# Minibinder mutations against Na(+)-translocating NADH-quinone reductase subunit F

The target was bacterial Na(+)-translocating NADH-quinone reductase subunit F.

Target sequence: MSKPLTEQELHNLAMNHVGKDLEDQGFQFITINNKLEKHPQFICVDKNNQCYYVIVRAVKLPFNPYKYNVVWMESFKYHAYRKNAKVLYAGIGLGNAEDENLPLYIDQDYLFEYTGIQTLQTILN

Starting binder: MKERIVYKFPDSDDFFDNFIEEMEKELKKSGLSRDEFEEKQNDEEKNVRAVPEDGYFIIYLREEE

This is the structural model for those sequences.
């Protein structure tokens, strides 16, 4: 008897996908925070010691993983700017493989839509 | 074009914590899911300007005519 995934479990799935992508691209992690509603989800650096704050957003399809709250994001960009960090965004759309109106269930296949890791435009100007 | 202030926060080390607290209160008050709340705010996406100004971080809503 399957149970629907919780919001935290959906977030964990998204974190796993993005974390692996960051690692594969050569980022080195400073902080990983998988608690729901805590931001950023990752603090990492590239080979040039540039710091990045990574925002991971998991959405239930058919909500669009490419869209995010602009007011929130502009505020977060300024937060990152104050810390000399750039912002990366990764959106993860997750959906029931058979019916978009059903939740995801533990141990079942799911649809997966990934924006890739996107560098956001800077806050100033 | 007209602009009005929709949010204004002191530009301090805790400004983002204050912003998050306010947004979470609005989310709970709305009765919407997080995705629905965000989609509603995205309707104004191209009309928002967020800037540090005069010791505050200010979010303006631009209304085009």
């Amino acid at each position: 008897m399957s149970k629907p995934l919780t919001e935290q479990e959906l977030h964990n799935l998204a974190m796993n996908h993005v974390g692996k992508d960051l690692e594969d691209q050569g980022f080195q992690f400073i902080t990983i925070n998988n608690k729901l509603e805590k931001h950023p989800q990752f603090i990492c650096v590239d080979k040039n010691n540039q710091c990045y704050y990574v925002i991971v957003r998991a959405v239930k399809l058919p909500f669009n993983p490419y869209k995010y709250n602009v007011v929130w994001m502009e505020s977060f960009k300024y937060h990152a700017y104050r810390k000399n960090a750039k912002v990366l965004y990764a959106g993860i759309g997750l959906g029931n493989a058979e019916d978009e109106n059903l939740p995801l269930y533990i141990d079942q296949d799911y649809l997966f839509e990934y924006t890739g890791i996107q560098t956001l435009q800077t806050i100033l100007n | 074009m007209k602009e009005r202030i929709v949010y204004k926060f002191p530009d301090s080390d805790d400004f983002f914590d204050n912003f998050i607290e306010e947004m979470e209160k609005e989310l709970k008050k709305s009765g919407l899911s997080r995705d629905e709340f965000e989609e509603k705010q995205n309707d104004e996406e191209k009309n928002v300007r967020a800037v540090p100004e005069d010791g505050y971080f200010i979010i303006y809503l631009r209304e085009e005519e």

All structures and binding effects described here were computed rather than measured.

## E45W/I59N

Of the starting design and the E45W/I59N mutant, the better predicted binder was by far the starting design, which remained the parent. Binder loop residue E45 had rested on target V70, and strand residue I59 on target V71. The mutant could not be placed reliably. Putting polar asparagine beside a valine may have hurt, but neither mutation was tested alone.

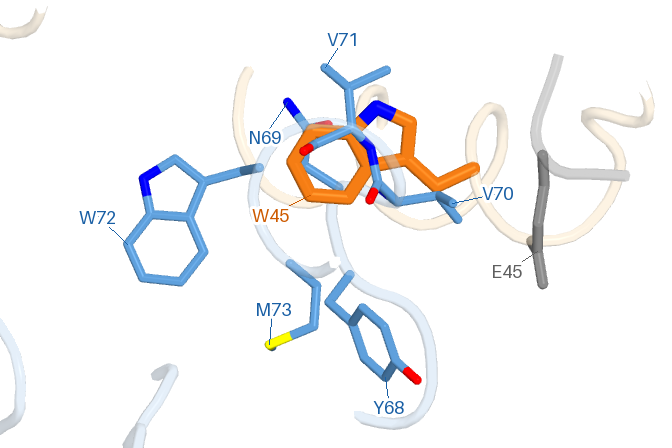
E45W overlaid on the parent's pose near target V70 and V71, with the old side chain gray, the new one orange and target residues blue. Dashes in these pictures mark polar contacts in a single prediction; the description keeps to bonds found in a majority of the models.

## D35S

D35S probably left the binder holding the target more tightly, as modelled, and was carried forward. In the binder's second helix, aspartate had lain against target V59 and F63, whereas serine only grazed target E7. Removing a charge from beside hydrophobic side chains may have outweighed the lost packing.

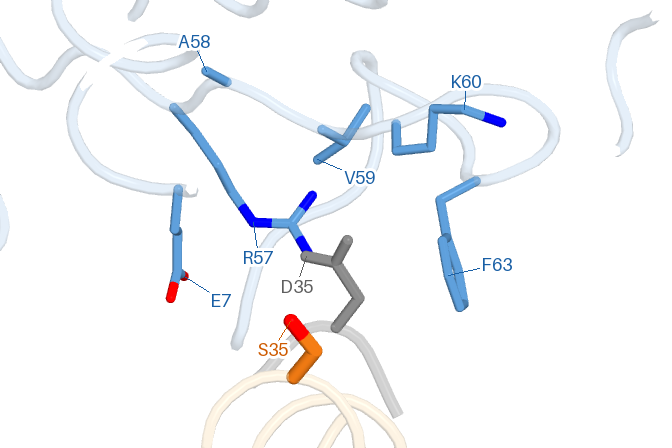
D35S near target E7, V59 and F63.

## F16V

The F16V mutant's predicted engagement with the target faded, so the parent stayed. F16, in the binder's first helix, had spanned target W72, S75, F76 and H79. Valine reached only F76 and H79, suggesting that it was too small to cover this face of the target helix.

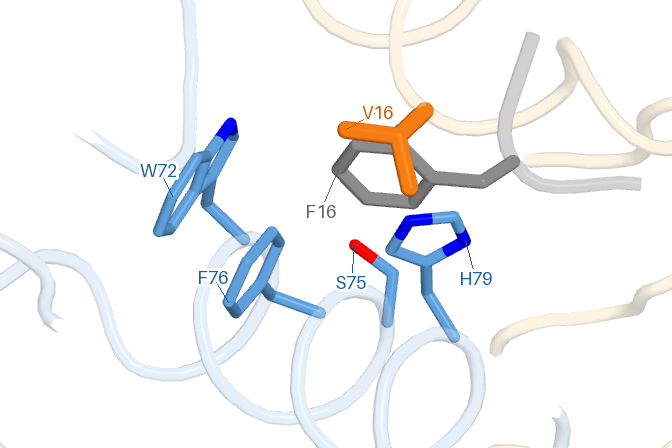
F16V with target W72, S75, F76 and H79.

## R34T

The computed outcome of R34T was a loss of binding, and it was dropped. Arginine in the binder's second helix had formed a salt bridge with target E37, while threonine made no lasting contact. A long, positive side chain probably suited the nearby acidic groups.

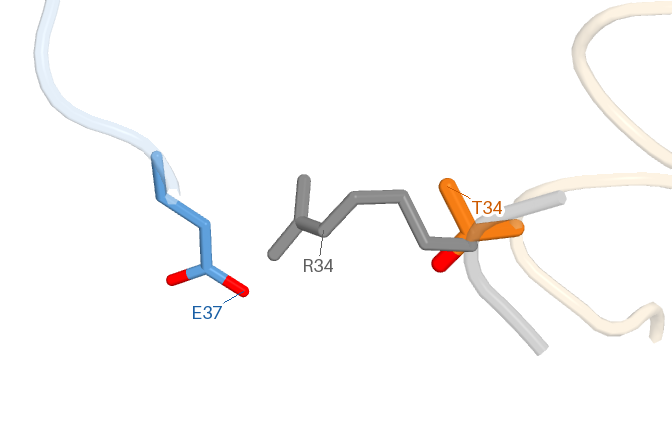
R34T with target E37.

## E38D

Between the parent and the E38D mutant, the mutant was predicted to bind far better, and it became the new parent. Glutamate in the binder's second helix had only brushed target R57 and N69. Aspartate settled against both, forming a salt bridge with R57 and a hydrogen bond to N69. The shorter side chain apparently placed the same charge more favorably.

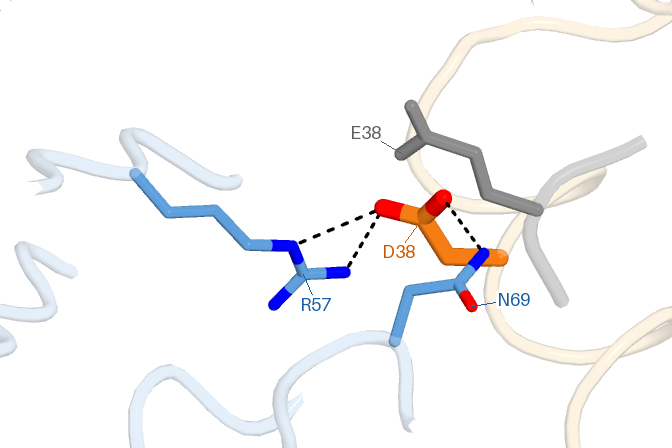
E38D with target R57 and N69.

## D13E

D13E was expected to leave the binder holding on about as tightly, and was not kept. Aspartate in this binder loop had made a salt bridge with target R82, which glutamate hardly reached. That bridge may therefore have contributed little.

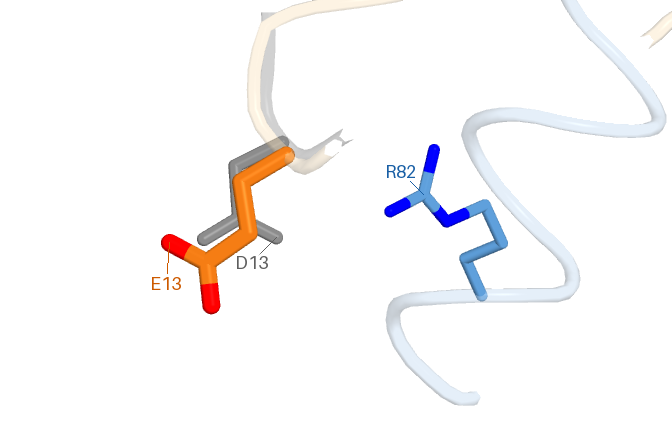
D13E beside target R82.

## F16A/F57I

With F16A/F57I, modelled engagement faded sharply, and the parent was retained. In the binder's first helix, A16 kept target F76 but lost H39, S75 and H79. In its third strand, I57 kept target Y78 but lost S75. Removing both rings probably left the target helix poorly covered, although their shares of the loss could not be separated.

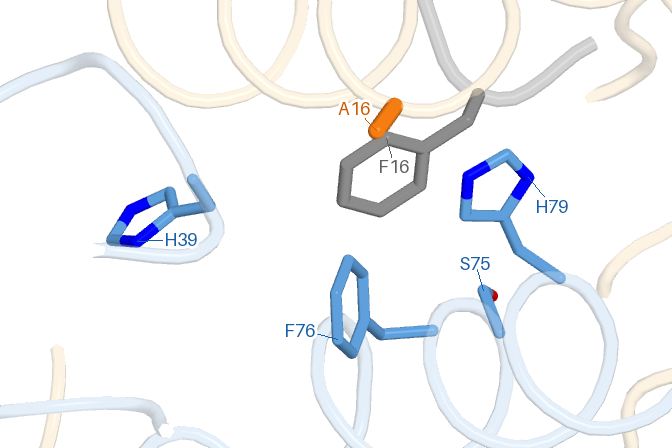
F16A with target H39, S75, F76 and H79.

## Q41M/E45Y

Q41M/E45Y brought a predicted gain in binding, and both mutations were carried forward. In the binder's second helix, methionine gave up glutamine's hydrogen bond to target N69 but lay against N69 and V71. In the following loop, tyrosine covered target V70 and V71, where glutamate had only skimmed V71. More nonpolar surface plausibly suited these valines, though neither mutation could be credited alone.

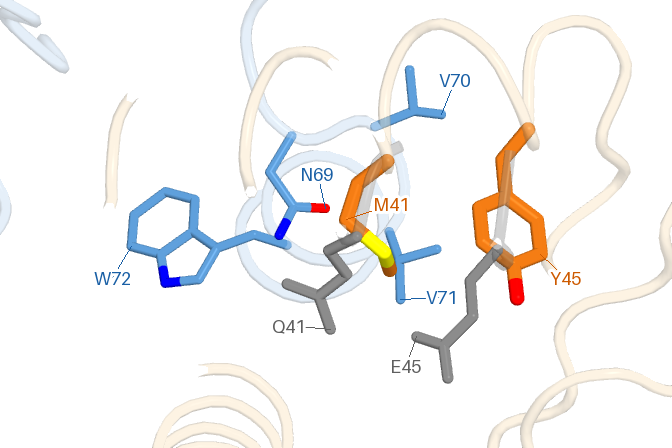
Q41M/E45Y with target N69, V70 and V71.

## A50L

Of the parent and the A50L mutant, the better computed binder was the parent. Both side chains, on the binder's second strand, touched target E74. Elsewhere, binder M23 lost target V71, and binder E39 lost its hydrogen bond to the backbone of target N64. The extra bulk may have shifted the binder's seating.

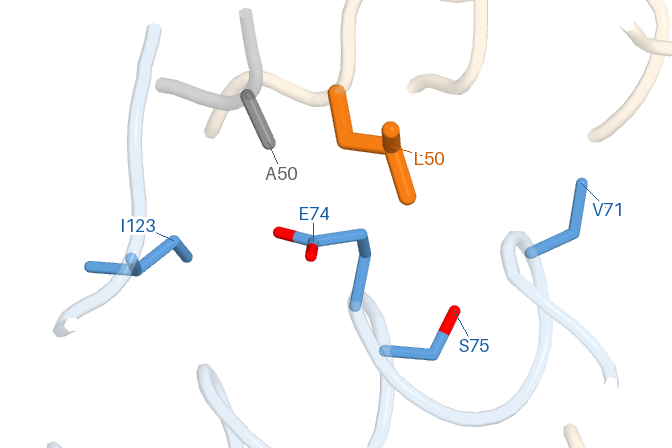
A50L near target V71, E74, S75 and I123.

## F57Q

F57Q was predicted to leave the binder attached much less tightly, and was discarded. Binder F57 had nestled among target E74, S75, Y78 and I123, while glutamine reached only Y78. This single mutation suggested that the site needed a broad hydrophobic ring, which a flexible amide could not replace.

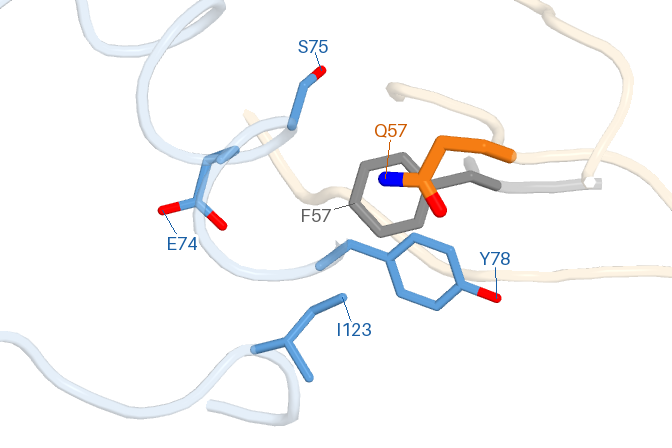
F57Q with target E74, S75, Y78 and I123.

## Y45F

The Y45F mutant's modelled engagement remained steady, and the parent kept its tyrosine. Phenylalanine in this binder loop still met target V71, though no longer V70. The hydroxyl thus seemed dispensable.

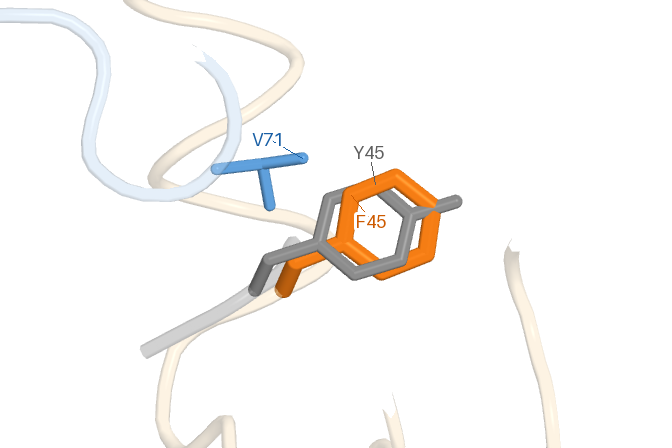
Y45F beside target V71, with the parent overlaid on the mutant's pose.

## E39R/M41V

The expected result of E39R/M41V was a loss of binding, so neither second-helix mutation was kept. Binder R39 still touched target F63, but lacked glutamate's contact with target K67 and its hydrogen bond to the N64 backbone. Binder V41, like methionine, met target N69 and V71. A positive charge near lysine may have been unfavorable, but the smaller valine could also have mattered.

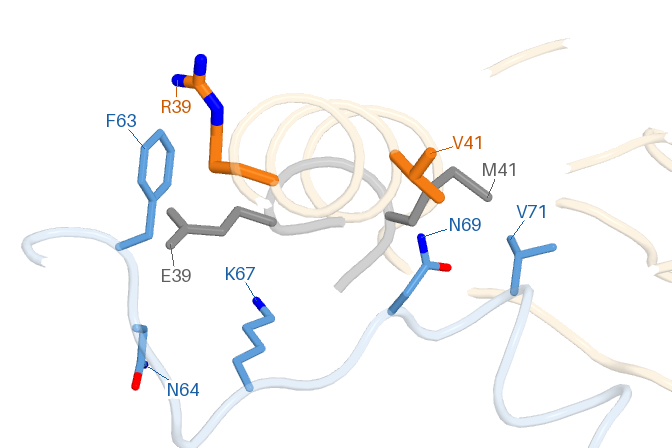
E39R/M41V with target F63, N64, K67, N69 and V71.

## F19Y/N42D

Between the parent and the F19Y/N42D mutant, the prediction strongly favored the parent. Binder Y19, in the first helix, kept target V71, W72 and S75 and added a hydrogen bond to the W72 backbone. Binder D42, in the second, stayed against target K67 and V70 but lost the hydrogen bond to the Y68 backbone. Burying a hydroxyl could have been costly, as could losing asparagine's hydrogen-bond donor.

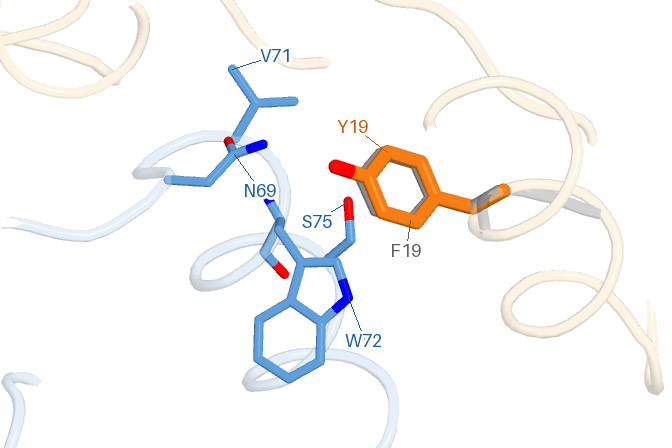
F19Y with target V71, W72 and S75.

## S35Y

S35Y probably loosened the binder's hold, as computed, and serine was retained. Binder S35 had by now come to lie against target F63, and tyrosine reached V59 and K60 as well. However, binder E39 lost its contacts with target N64 and K67. Since serine had also beaten aspartate, the position seemed to prefer a small, neutral residue.

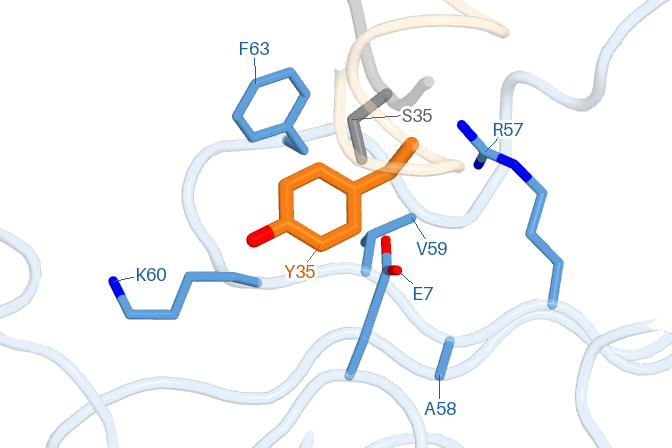
S35Y near target V59, K60 and F63.

## V48Y

The V48Y mutant's predicted engagement weakened, and the parent stayed. On the binder's second strand, tyrosine kept valine's contact with target E74, added a hydrogen bond to it and reached V70. Meanwhile, binder F16 lost target W72 and S75, so the larger ring may have disturbed the first helix's fit.

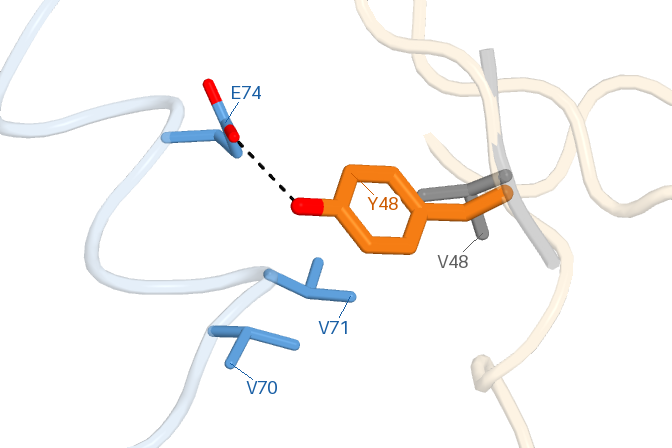
V48Y near target V70, V71 and E74, with the parent overlaid on the mutant's pose.

## M41N/A50M

The modelled outcome of M41N/A50M was a loss of binding, and the pair was dropped. Binder N41 added hydrogen bonds to target N69 and the backbone of V70 and V71. Binder M50 met target Y78 and I123 instead of E74. The new bonds may not have repaid the cost of shedding water, or bulk at position 50 may have interfered, as suspected for A50L.

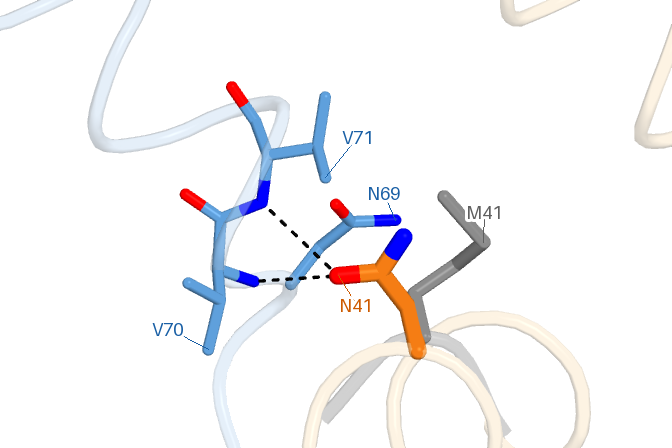
M41N with target N69, V70 and V71.

## I20Q/E36D

Of the parent and the I20Q/E36D mutant, neither was predicted to bind better, so the parent stood. In the binder's first helix, glutamine made only glancing contact with target W72, where isoleucine had sat snugly. In the second, aspartate touched target F63 as glutamate had. Both positions appeared tolerant, at least when changed together.

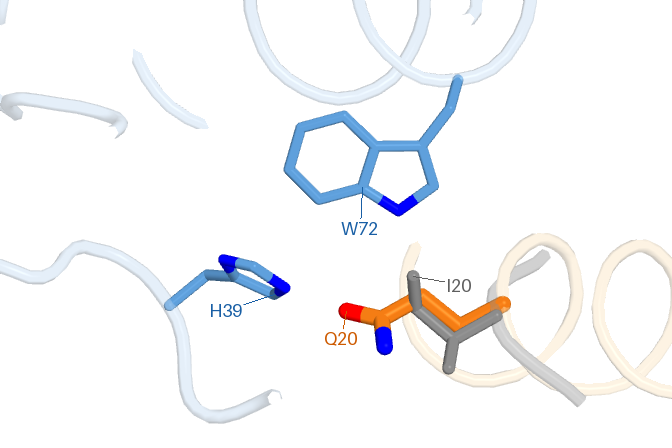
I20Q near target H39 and W72.

## Final design: D35S/E38D/Q41M/E45Y

The best design carried D35S/E38D/Q41M/E45Y. It was predicted to bind far better than the starting design, with a confidently modelled interface.

Final binder: MKERIVYKFPDSDDFFDNFIEEMEKELKKSGLSRSEFDEKMNDEYKNVRAVPEDGYFIIYLREEE

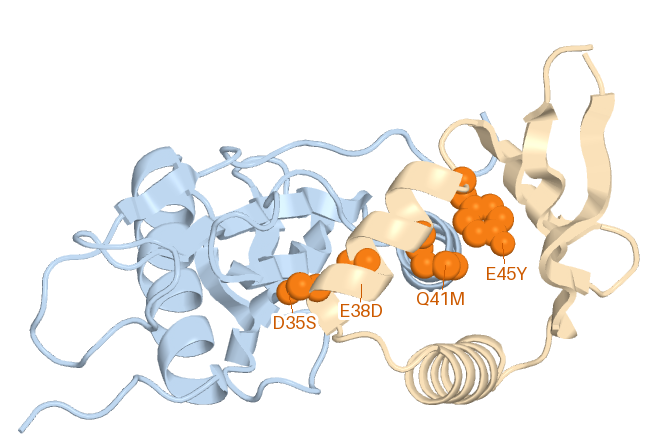
The final complex, with the target pale blue, the binder pale orange and side chains that differ from the start as orange spheres.

## What the target wanted from a binder

The predictions favored aromatic cover for the target helix running from V70 to R82. Binder F16 and F57 had the clearest support, with F15 and F19 lining the same surface. Around target V70 and V71, the preferred combination was binder M41 and a ring at position 45, either tyrosine or phenylalanine, alongside hydrophobic I59.

The favored polar residues were a short acid at binder position 38, facing target R57, and arginine at 34. Binder E39 and N42 hydrogen-bonded to the target backbone, though neither was tested alone.

The predictions also favored keeping binder S35, V48 and A50 small. The changes to avoid were adding bulk at these positions and removing the rings at 16 or 57. Extra hydrogen bonds were no assurance of better predicted binding, since several mutants gained them while losing contacts elsewhere.